# Nanobody variants against a transmembrane protein from Pseudomonadota

The target was a transmembrane protein from Pseudomonadota, possibly a single domain of it: MSVVLASVAFWAAARLTLVGDLGKPEIVHFKARFKRLKTSERKQLEADLTAKKITDKEFLDRLLVDWELKDKAGSAVPYTEQQRAELVEDWDGFEAALVEAYFENGRKAREAAEVAKNSEPPSATTI

Starting nanobody (VHH), numbered sequentially along the chain: EVQLVESGGGLVQAGGSLRLSCVASGIKFNSYLMAWYRQPPGNERDWVATISLFRKIYADSVKGRFTVSRDNAKNTLYLQMNSLEPEDTATYYCWDDDNKIWGQGTLVTVSS

Modelled complex:
Amino acid sequence: MSVVLASVAFWAAARLTLVGDLGKPEIVHFKARFKRLKTSERKQLEADLTAKKITDKEFLDRLLVDWELKDKAGSAVPYTEQQRAELVEDWDGFEAALVEAYFENGRKAREAAEVAKNSEPPSATTI
Amino acid sequence: EVQLVESGGGLVQAGGSLRLSCVASGIKFNSYLMAWYRQPPGNERDWVATISLFRKIYADSVKGRFTVSRDNAKNTLYLQMNSLEPEDTATYYCWDDDNKIWGQGTLVTVSS
């Protein structure tokens, strides 16, 4: 039985900027849920994306499992592959926003670890 | 207390250039998404540009003329404005989407 330290998936904050003069400058806030891959698999997948051996779509096909997204009327947009394909086609930037959410979540986590490492308290036994 | 302070505004002739800065104080400035907005005299605040981790996105009216950038080590967001037109006259504000705060604004006046 493997040691379980966290859930097999995680939520990441996602943001999509509406582009257009008359569409009002809006930042759509939503959440995307990604698989927690084993470390070697994650590193390989990220390297493949950076090297352009896979596309954003192929990257998200391996990682993206859900979202919490609402339309302009406030109604939930169900996560389906058809809905994902339609949103990617309907406006530029949706797929990139999902990829950014993944990497931004990792950036925040690494930054928090660096702050904790650099903020270790002084020894309490020194006066 | 987190504050955003814009600077670099002023009077410039049409066709000229300005570089605006937005400096954060009070906390480390590492927000996911930052933006520039502007408010022309007597008008509502309009979106200008957004910068996130991988993307820079511009309103059509400024695309090709304005460039957004950031230096997280200096807690600073920038807006390079080239080929300025009188229609660019406005108070320019920075927006920090993570902390939900506006800067105080810096006035840009473009004379014909």

All structures were modelled, and each effect on binding was a computational judgment drawn from a structure prediction model's assessment of the interface, not a measurement.

## CDR1 and CDR2 against the target's helix and strands

The first variant combined the binder mutations N30W, Y32E and T50Y. N30 had hydrogen-bonded to target E111 and formed backbone hydrogen bonds with target R107 and K108. Y32 had rested against target R15, E100 and E104, and T50 against target T17. The combination was predicted to destabilize the complex severely, and the starting design remained the current lead. No reliable binding pose emerged. A glutamate beside two acidic target residues may have been repelled, although the two bulkier replacements could also have been responsible.

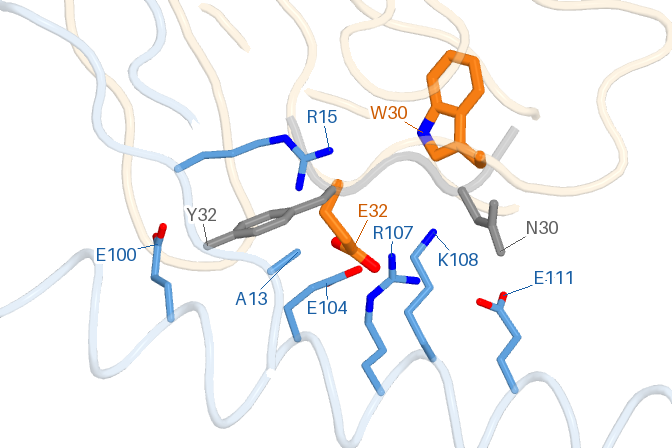
Y32E and N30W laid onto the earlier pose near target R15, E100, E104 and E111, with old side chains gray, new ones orange and target residues blue. Throughout, dashed lines are the polar contacts of just the one model drawn; the description keeps to bonds found in a majority of the models.

N30G alone removed the binder side chain that had lain against target E111 and hydrogen-bonded to it. The calculation disfavored this variant. G30 kept only the backbone hydrogen bond with target R107, while binder R55 traded its packing against target E100 for a salt bridge with target D92. The lost contacts, or the flexibility that glycine brings to a loop, probably accounted for the cost.

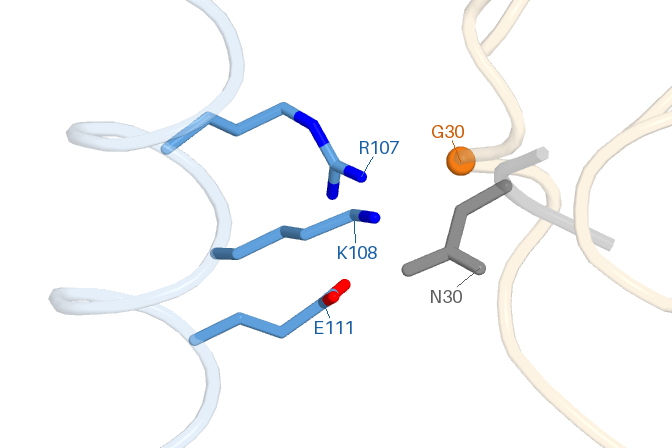
N30G beside target R107, K108 and E111.

I57L moved the branch point of a CDR2 side chain that had touched target T17 and V19. Predicted binding was essentially unchanged, and the mutation was not adopted. Leucine reached only T17, suggesting that this position's contact with V19 contributed little.

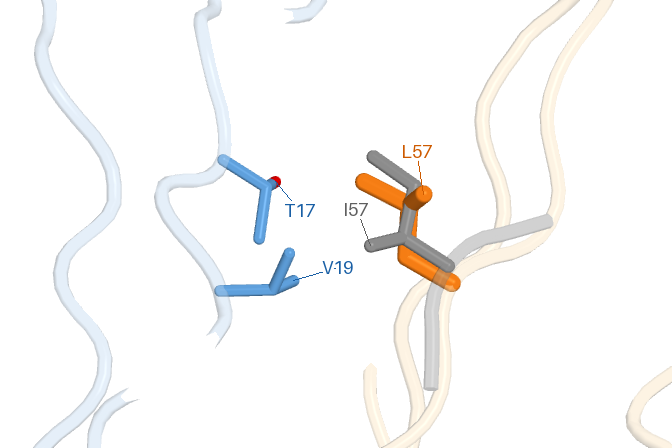
I57L with target T17 and V19.

F54G removed a binder ring that had lain against target E100 and F103, at a position that also made a backbone hydrogen bond with E100. The mutation was expected to hurt considerably, and the nanobody could no longer be placed with confidence. A likely reason was that glycine left this patch of helix without nonpolar cover and also loosened CDR2.

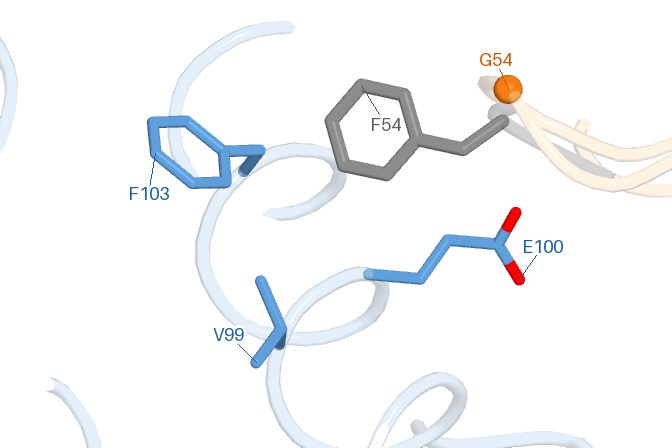
F54G near target V99, E100 and F103.

## CDR3 and the interface margins

K100E reversed the charge of a binder lysine that had hydrogen-bonded to target H29. The calculation was indifferent, and the current lead stood. The glutamate found no lasting partner, binder N30 lost its backbone bond with target K108, and binder I57 left target T17 and V19. These contacts were apparently dispensable in this pose.

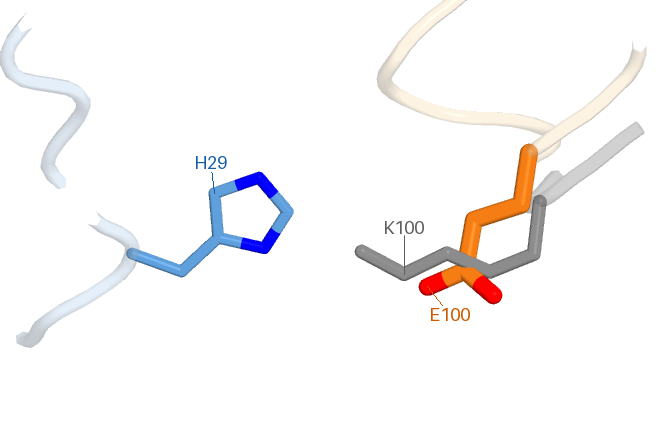
Binder K100E with target H29.

A59N put an amide at a binder position that had made no persistent target contact. It was expected neither to help nor to hurt and was not retained. N59 merely grazed target G23, probably too lightly to matter. Binder N30 also lost its hydrogen bonds with target K108 and E111, and binder I57 its contact with target V19, at no evident net cost.

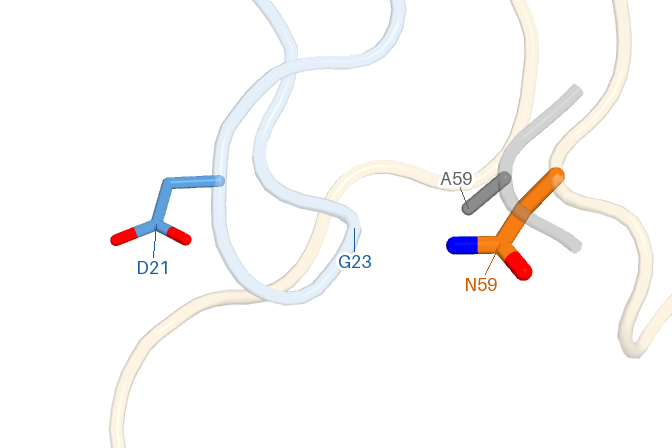
A59N near target D21 and G23.

Y32F, I57L and D97E altered all three binder loops. Y32 had touched target R15, E100 and E104, and I57 target T17 and V19. D97 had formed a salt bridge with target R15 and had packed against and hydrogen-bonded to target H29. This variant was predicted to stabilize the complex and became the current lead. The pose shifted, placing F32 against target E104, R107 and K108, L57 against target T17, and E97 against target I27. Binder R55 gained a salt bridge with target D92 and a hydrogen bond to the backbone of target T17. Meanwhile, binder N30 lost its backbone bond with target K108, and binder W47 and L53 left target T17 and F103, respectively. The new anchoring of R55 may have outweighed these losses, but no single mutation could be credited.

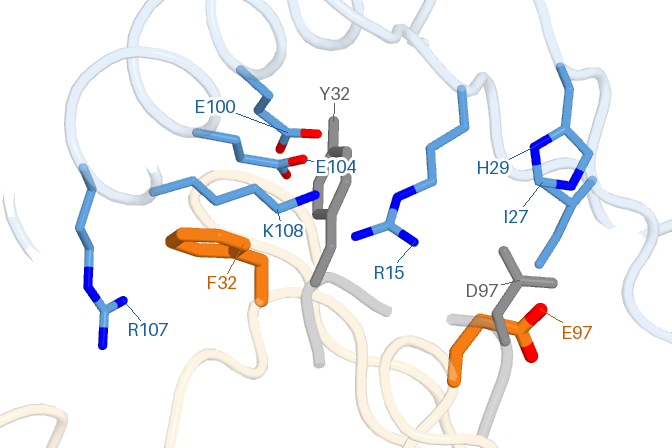
Y32F and D97E among target R15, I27, H29, E104, R107 and K108.

E97H replaced the binder glutamate that now leaned on target I27. The predicted stability of the complex hardly moved, and E97 was kept. Histidine made the same contact, suggesting that packing here did not require a negative charge.

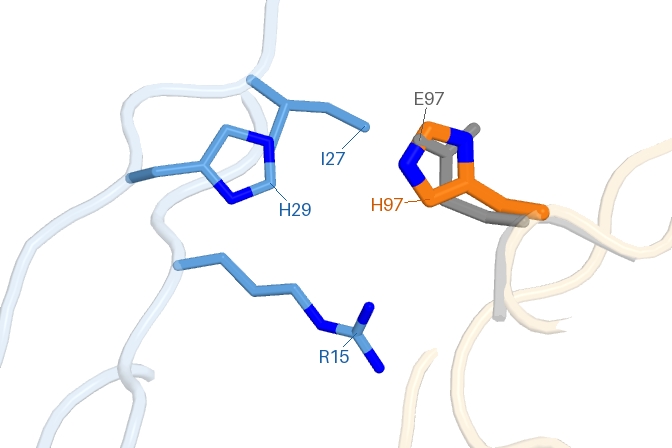
E97H beside target R15, I27 and H29.

## The CDR2 tip and its surroundings

F54L, L57F and D98Y were introduced into the binder together. F54 had covered target V99, E100 and F103 and made a backbone hydrogen bond with E100. L57 had touched target T17, and D98 had formed a salt bridge with target R15. The calculation strongly disfavored the variant, and no dependable pose was obtained. Loss of the salt bridge or crowding by the new aromatic rings was plausible, but the three effects could not be separated.

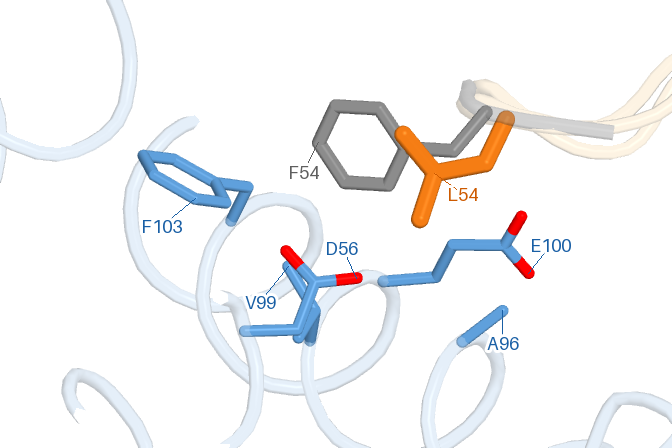
F54L, from the triple variant, near target A96, V99, E100 and F103.

F54L was then made alone, replacing the same ring on target V99, E100 and F103. It was expected to help and was carried into the current lead. Leucine preserved the backbone hydrogen bond and settled against target A96, V99 and E100, while binder L53 lost contact with target E104. A smaller, branched hydrophobe apparently fitted this stretch of helix better. The result also implicated L57F, D98Y or their combination with F54L in the preceding decline.

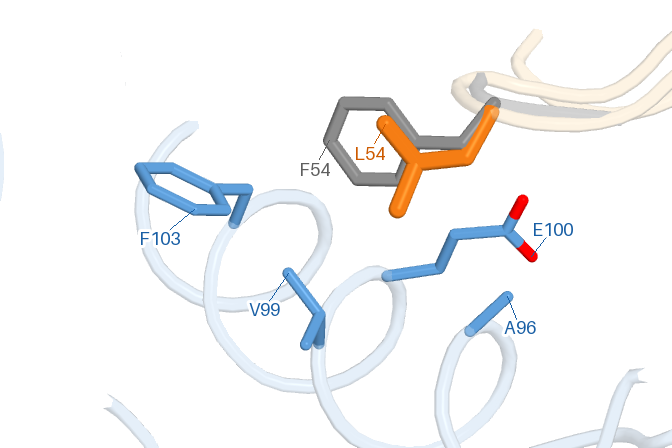
F54L alone with target A96, V99, E100 and F103.

The next variant joined K28R to the reversions F32Y and L54F. Binder K28 had only brushed target E114, F32 had contacted target E104, R107 and K108, and L54 had sat on target A96, V99 and E100. Together the mutations were predicted to destabilize the complex, and none was kept. R28 made glancing contact with target E111 and V115, Y32 lay against target R15 and E104, and F54 exchanged target A96 for F103. Undoing the favored leucine was a likely contributor, although the other mutations may have shared the cost.

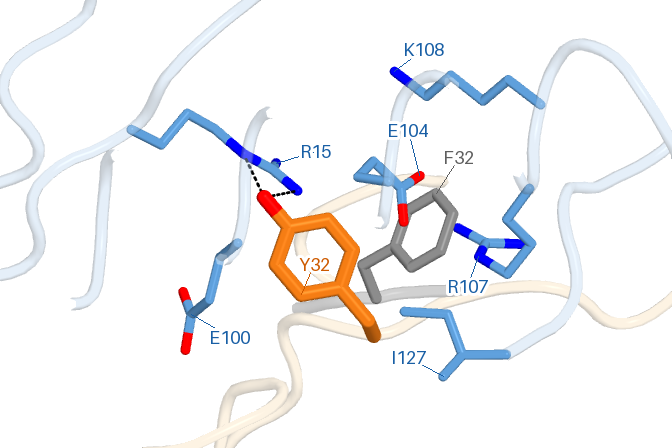
F32Y, from the triple variant, near target R15, E104, R107 and K108.

F32Q, T50R and S52G followed. Binder F32 had rested on target E104, R107 and K108, T50 had scarcely reached target T17, and S52 had hydrogen-bonded to target E100. The set was expected to hurt badly, and its binding geometry was left uncertain. Losing the ring, losing the serine hydroxyl or forcing a long, charged arginine into the interface could each have contributed.

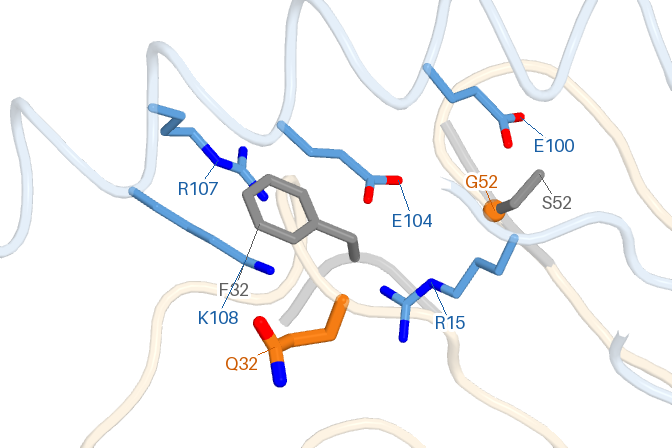
F32Q and S52G laid onto the earlier pose, with target R15, E100, E104, R107 and K108.

R55Q removed the charge from a binder residue that had paired with target D92, hydrogen-bonded to the backbone of target T17 and lain along target G93 and A96. The mutation was disfavored by the calculation, so arginine stayed. Glutamine retained only the A96 contact. Being shorter and neutral, it presumably could not link the acidic loop residue to the target strand as arginine had.

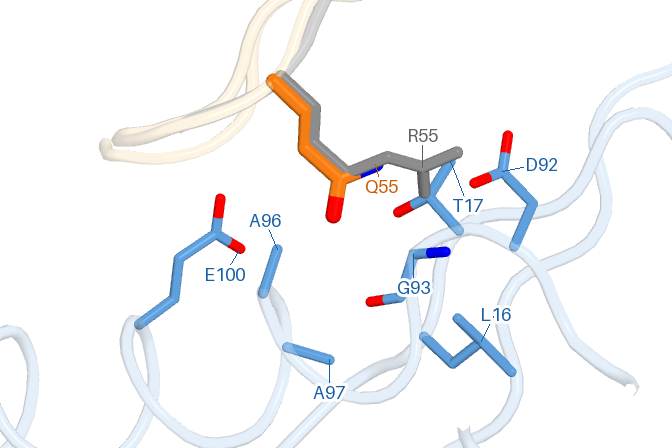
R55Q with target T17, D92, G93 and A96.

## CDR1 and the neighboring loops

L33F enlarged a binder side chain that had packed against target R15. It was predicted to destabilize the complex markedly and was discarded. Phenylalanine still touched R15, and the only contact lost was between binder F32 and target K108. So small a change did not readily explain the outcome, although the ring may have been too large for the available space.

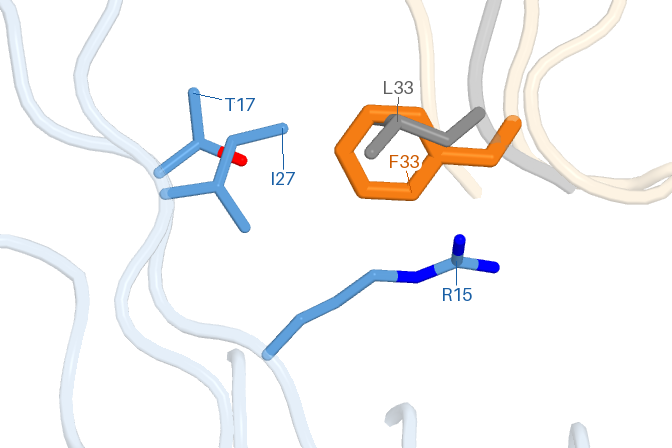
L33F beside target R15, T17 and I27.

Another variant carried F29Y, S52R and E97I. Binder F29 had lacked a stable target contact, S52 had hydrogen-bonded to target E100, and E97 had touched target I27. This combination was heavily disfavored by the calculation and yielded no trustworthy pose. Although arginine can pair with glutamate, it may not have fitted where serine sat. Its effect was not isolated from those of the other two mutations.

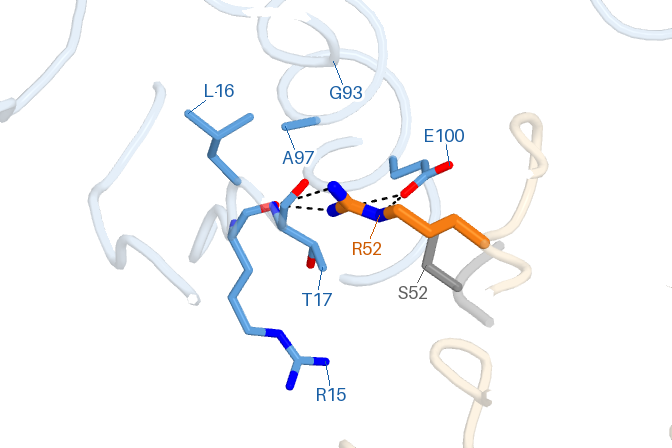
S52R near target R15, T17 and E100.

F32Y alone restored a hydroxyl to the binder ring that had lain on target E104, R107 and K108. The calculation showed no clear preference, and F32 was retained. Tyrosine contacted target F103, E104 and R107, so either ring seemed able to lie along the helix. This pointed to L54F or K28R as the likelier cost in the earlier variant containing F32Y.

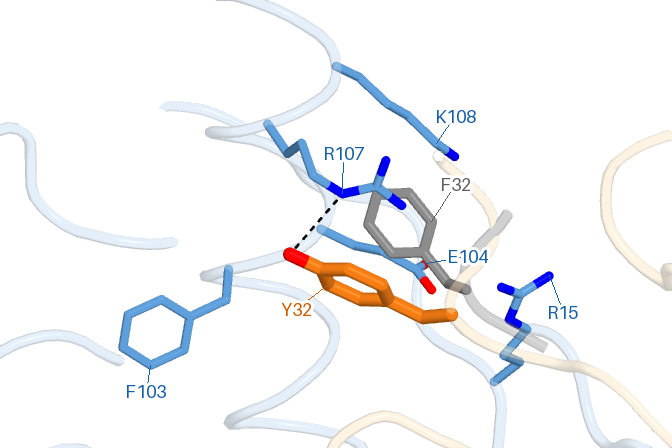
F32Y alone with target F103, E104, R107 and K108.

N30D, L33D and R55T together made the binder more negative. N30 had by now only skimmed target R107 and E111, L33 had rested on target R15, and R55 had engaged target T17, D92, G93 and A96. The variant was expected to hurt greatly, and no convincing arrangement of the two chains was found. Any attraction between the new aspartates and the target's arginines was probably outweighed by the loss of the leucine packing and the R55 interactions.

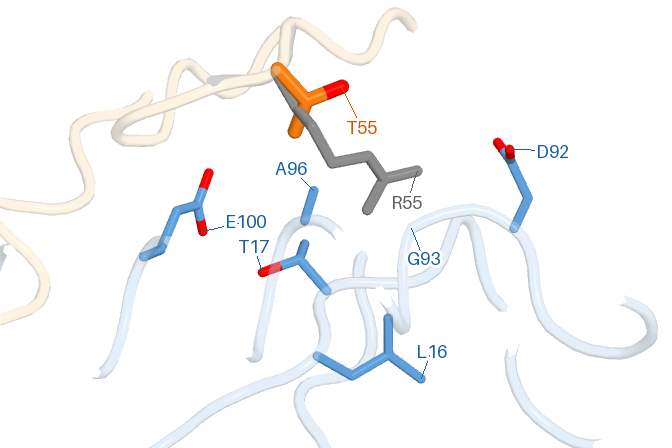
R55T laid onto the earlier pose, near target T17, D92, G93 and A96.

F29N exchanged a binder ring with no sustained target contact for a small polar side chain. The calculation favored the mutation, and this variant became the current lead. N29 made no sustained contact either, so the interface contacts did not explain the gain. An indirect effect on the shape of CDR1 was one possibility.

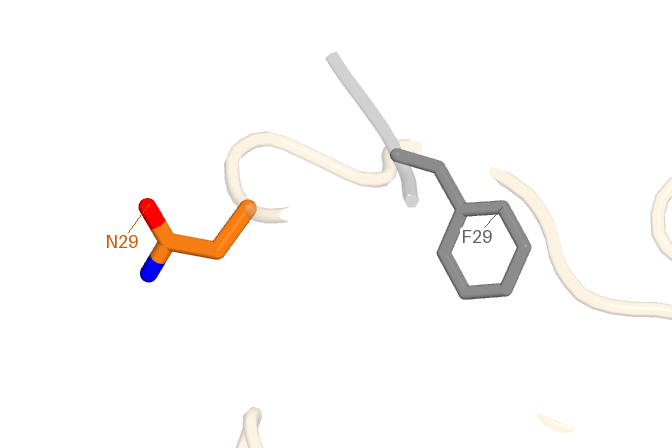
F29N with the old binder laid onto the new pose and no target residue near enough to draw.

## The interface as a whole

The best design overall carried F29N, Y32F, F54L, I57L and D97E. It was strongly favored over the starting nanobody by the calculation, and its interface was predicted with confidence.

Final nanobody: EVQLVESGGGLVQAGGSLRLSCVASGIKNNSFLMAWYRQPPGNERDWVATISLLRKLYADSVKGRFTVSRDNAKNTLYLQMNSLEPEDTATYYCWDEDNKIWGQGTLVTVSS

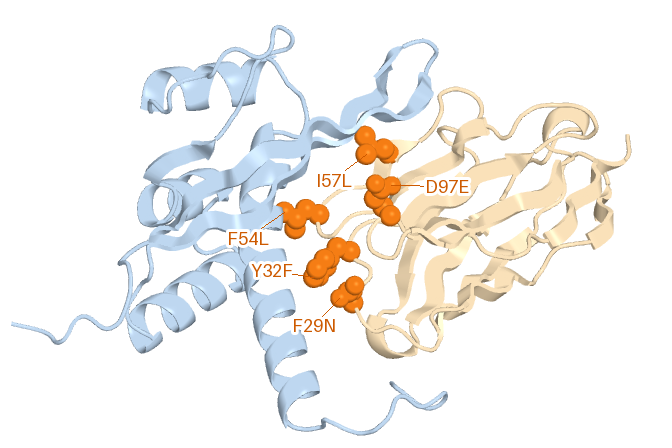
The final complex, with the target pale blue, the binder pale orange and side chains that differ from the start as orange spheres.

The predictions favored a binder anchored through CDR2. Position 54 called for a hydrophobic side chain against target A96, V99 and E100, with leucine preferred to phenylalanine. Arginine at position 55 linked target D92 to the backbone of target T17. Binder S52 and L53 both engaged target E100, and binder D98 paired with target R15, although S52 and D98 were changed only in combinations and L53 was never varied. Framework W47, also unvaried, covered target V19 and P25.

In CDR1, the calculation accepted either phenylalanine or tyrosine at position 32, against the helix around target E104. It preferred leucine to phenylalanine at 33, beside target R15, and asparagine to phenylalanine at 29, outside the contact surface. Binder positions 57, 59, 97 and 100 each tolerated the single substitution tried alone.

The predictions argued against glycine at binder positions 30 and 54, a bulky ring at 33 and loss of the arginine at 55. More tentatively, they also discouraged replacing the small hydrogen-bonding serine at 52 or the acidic side chain at 98.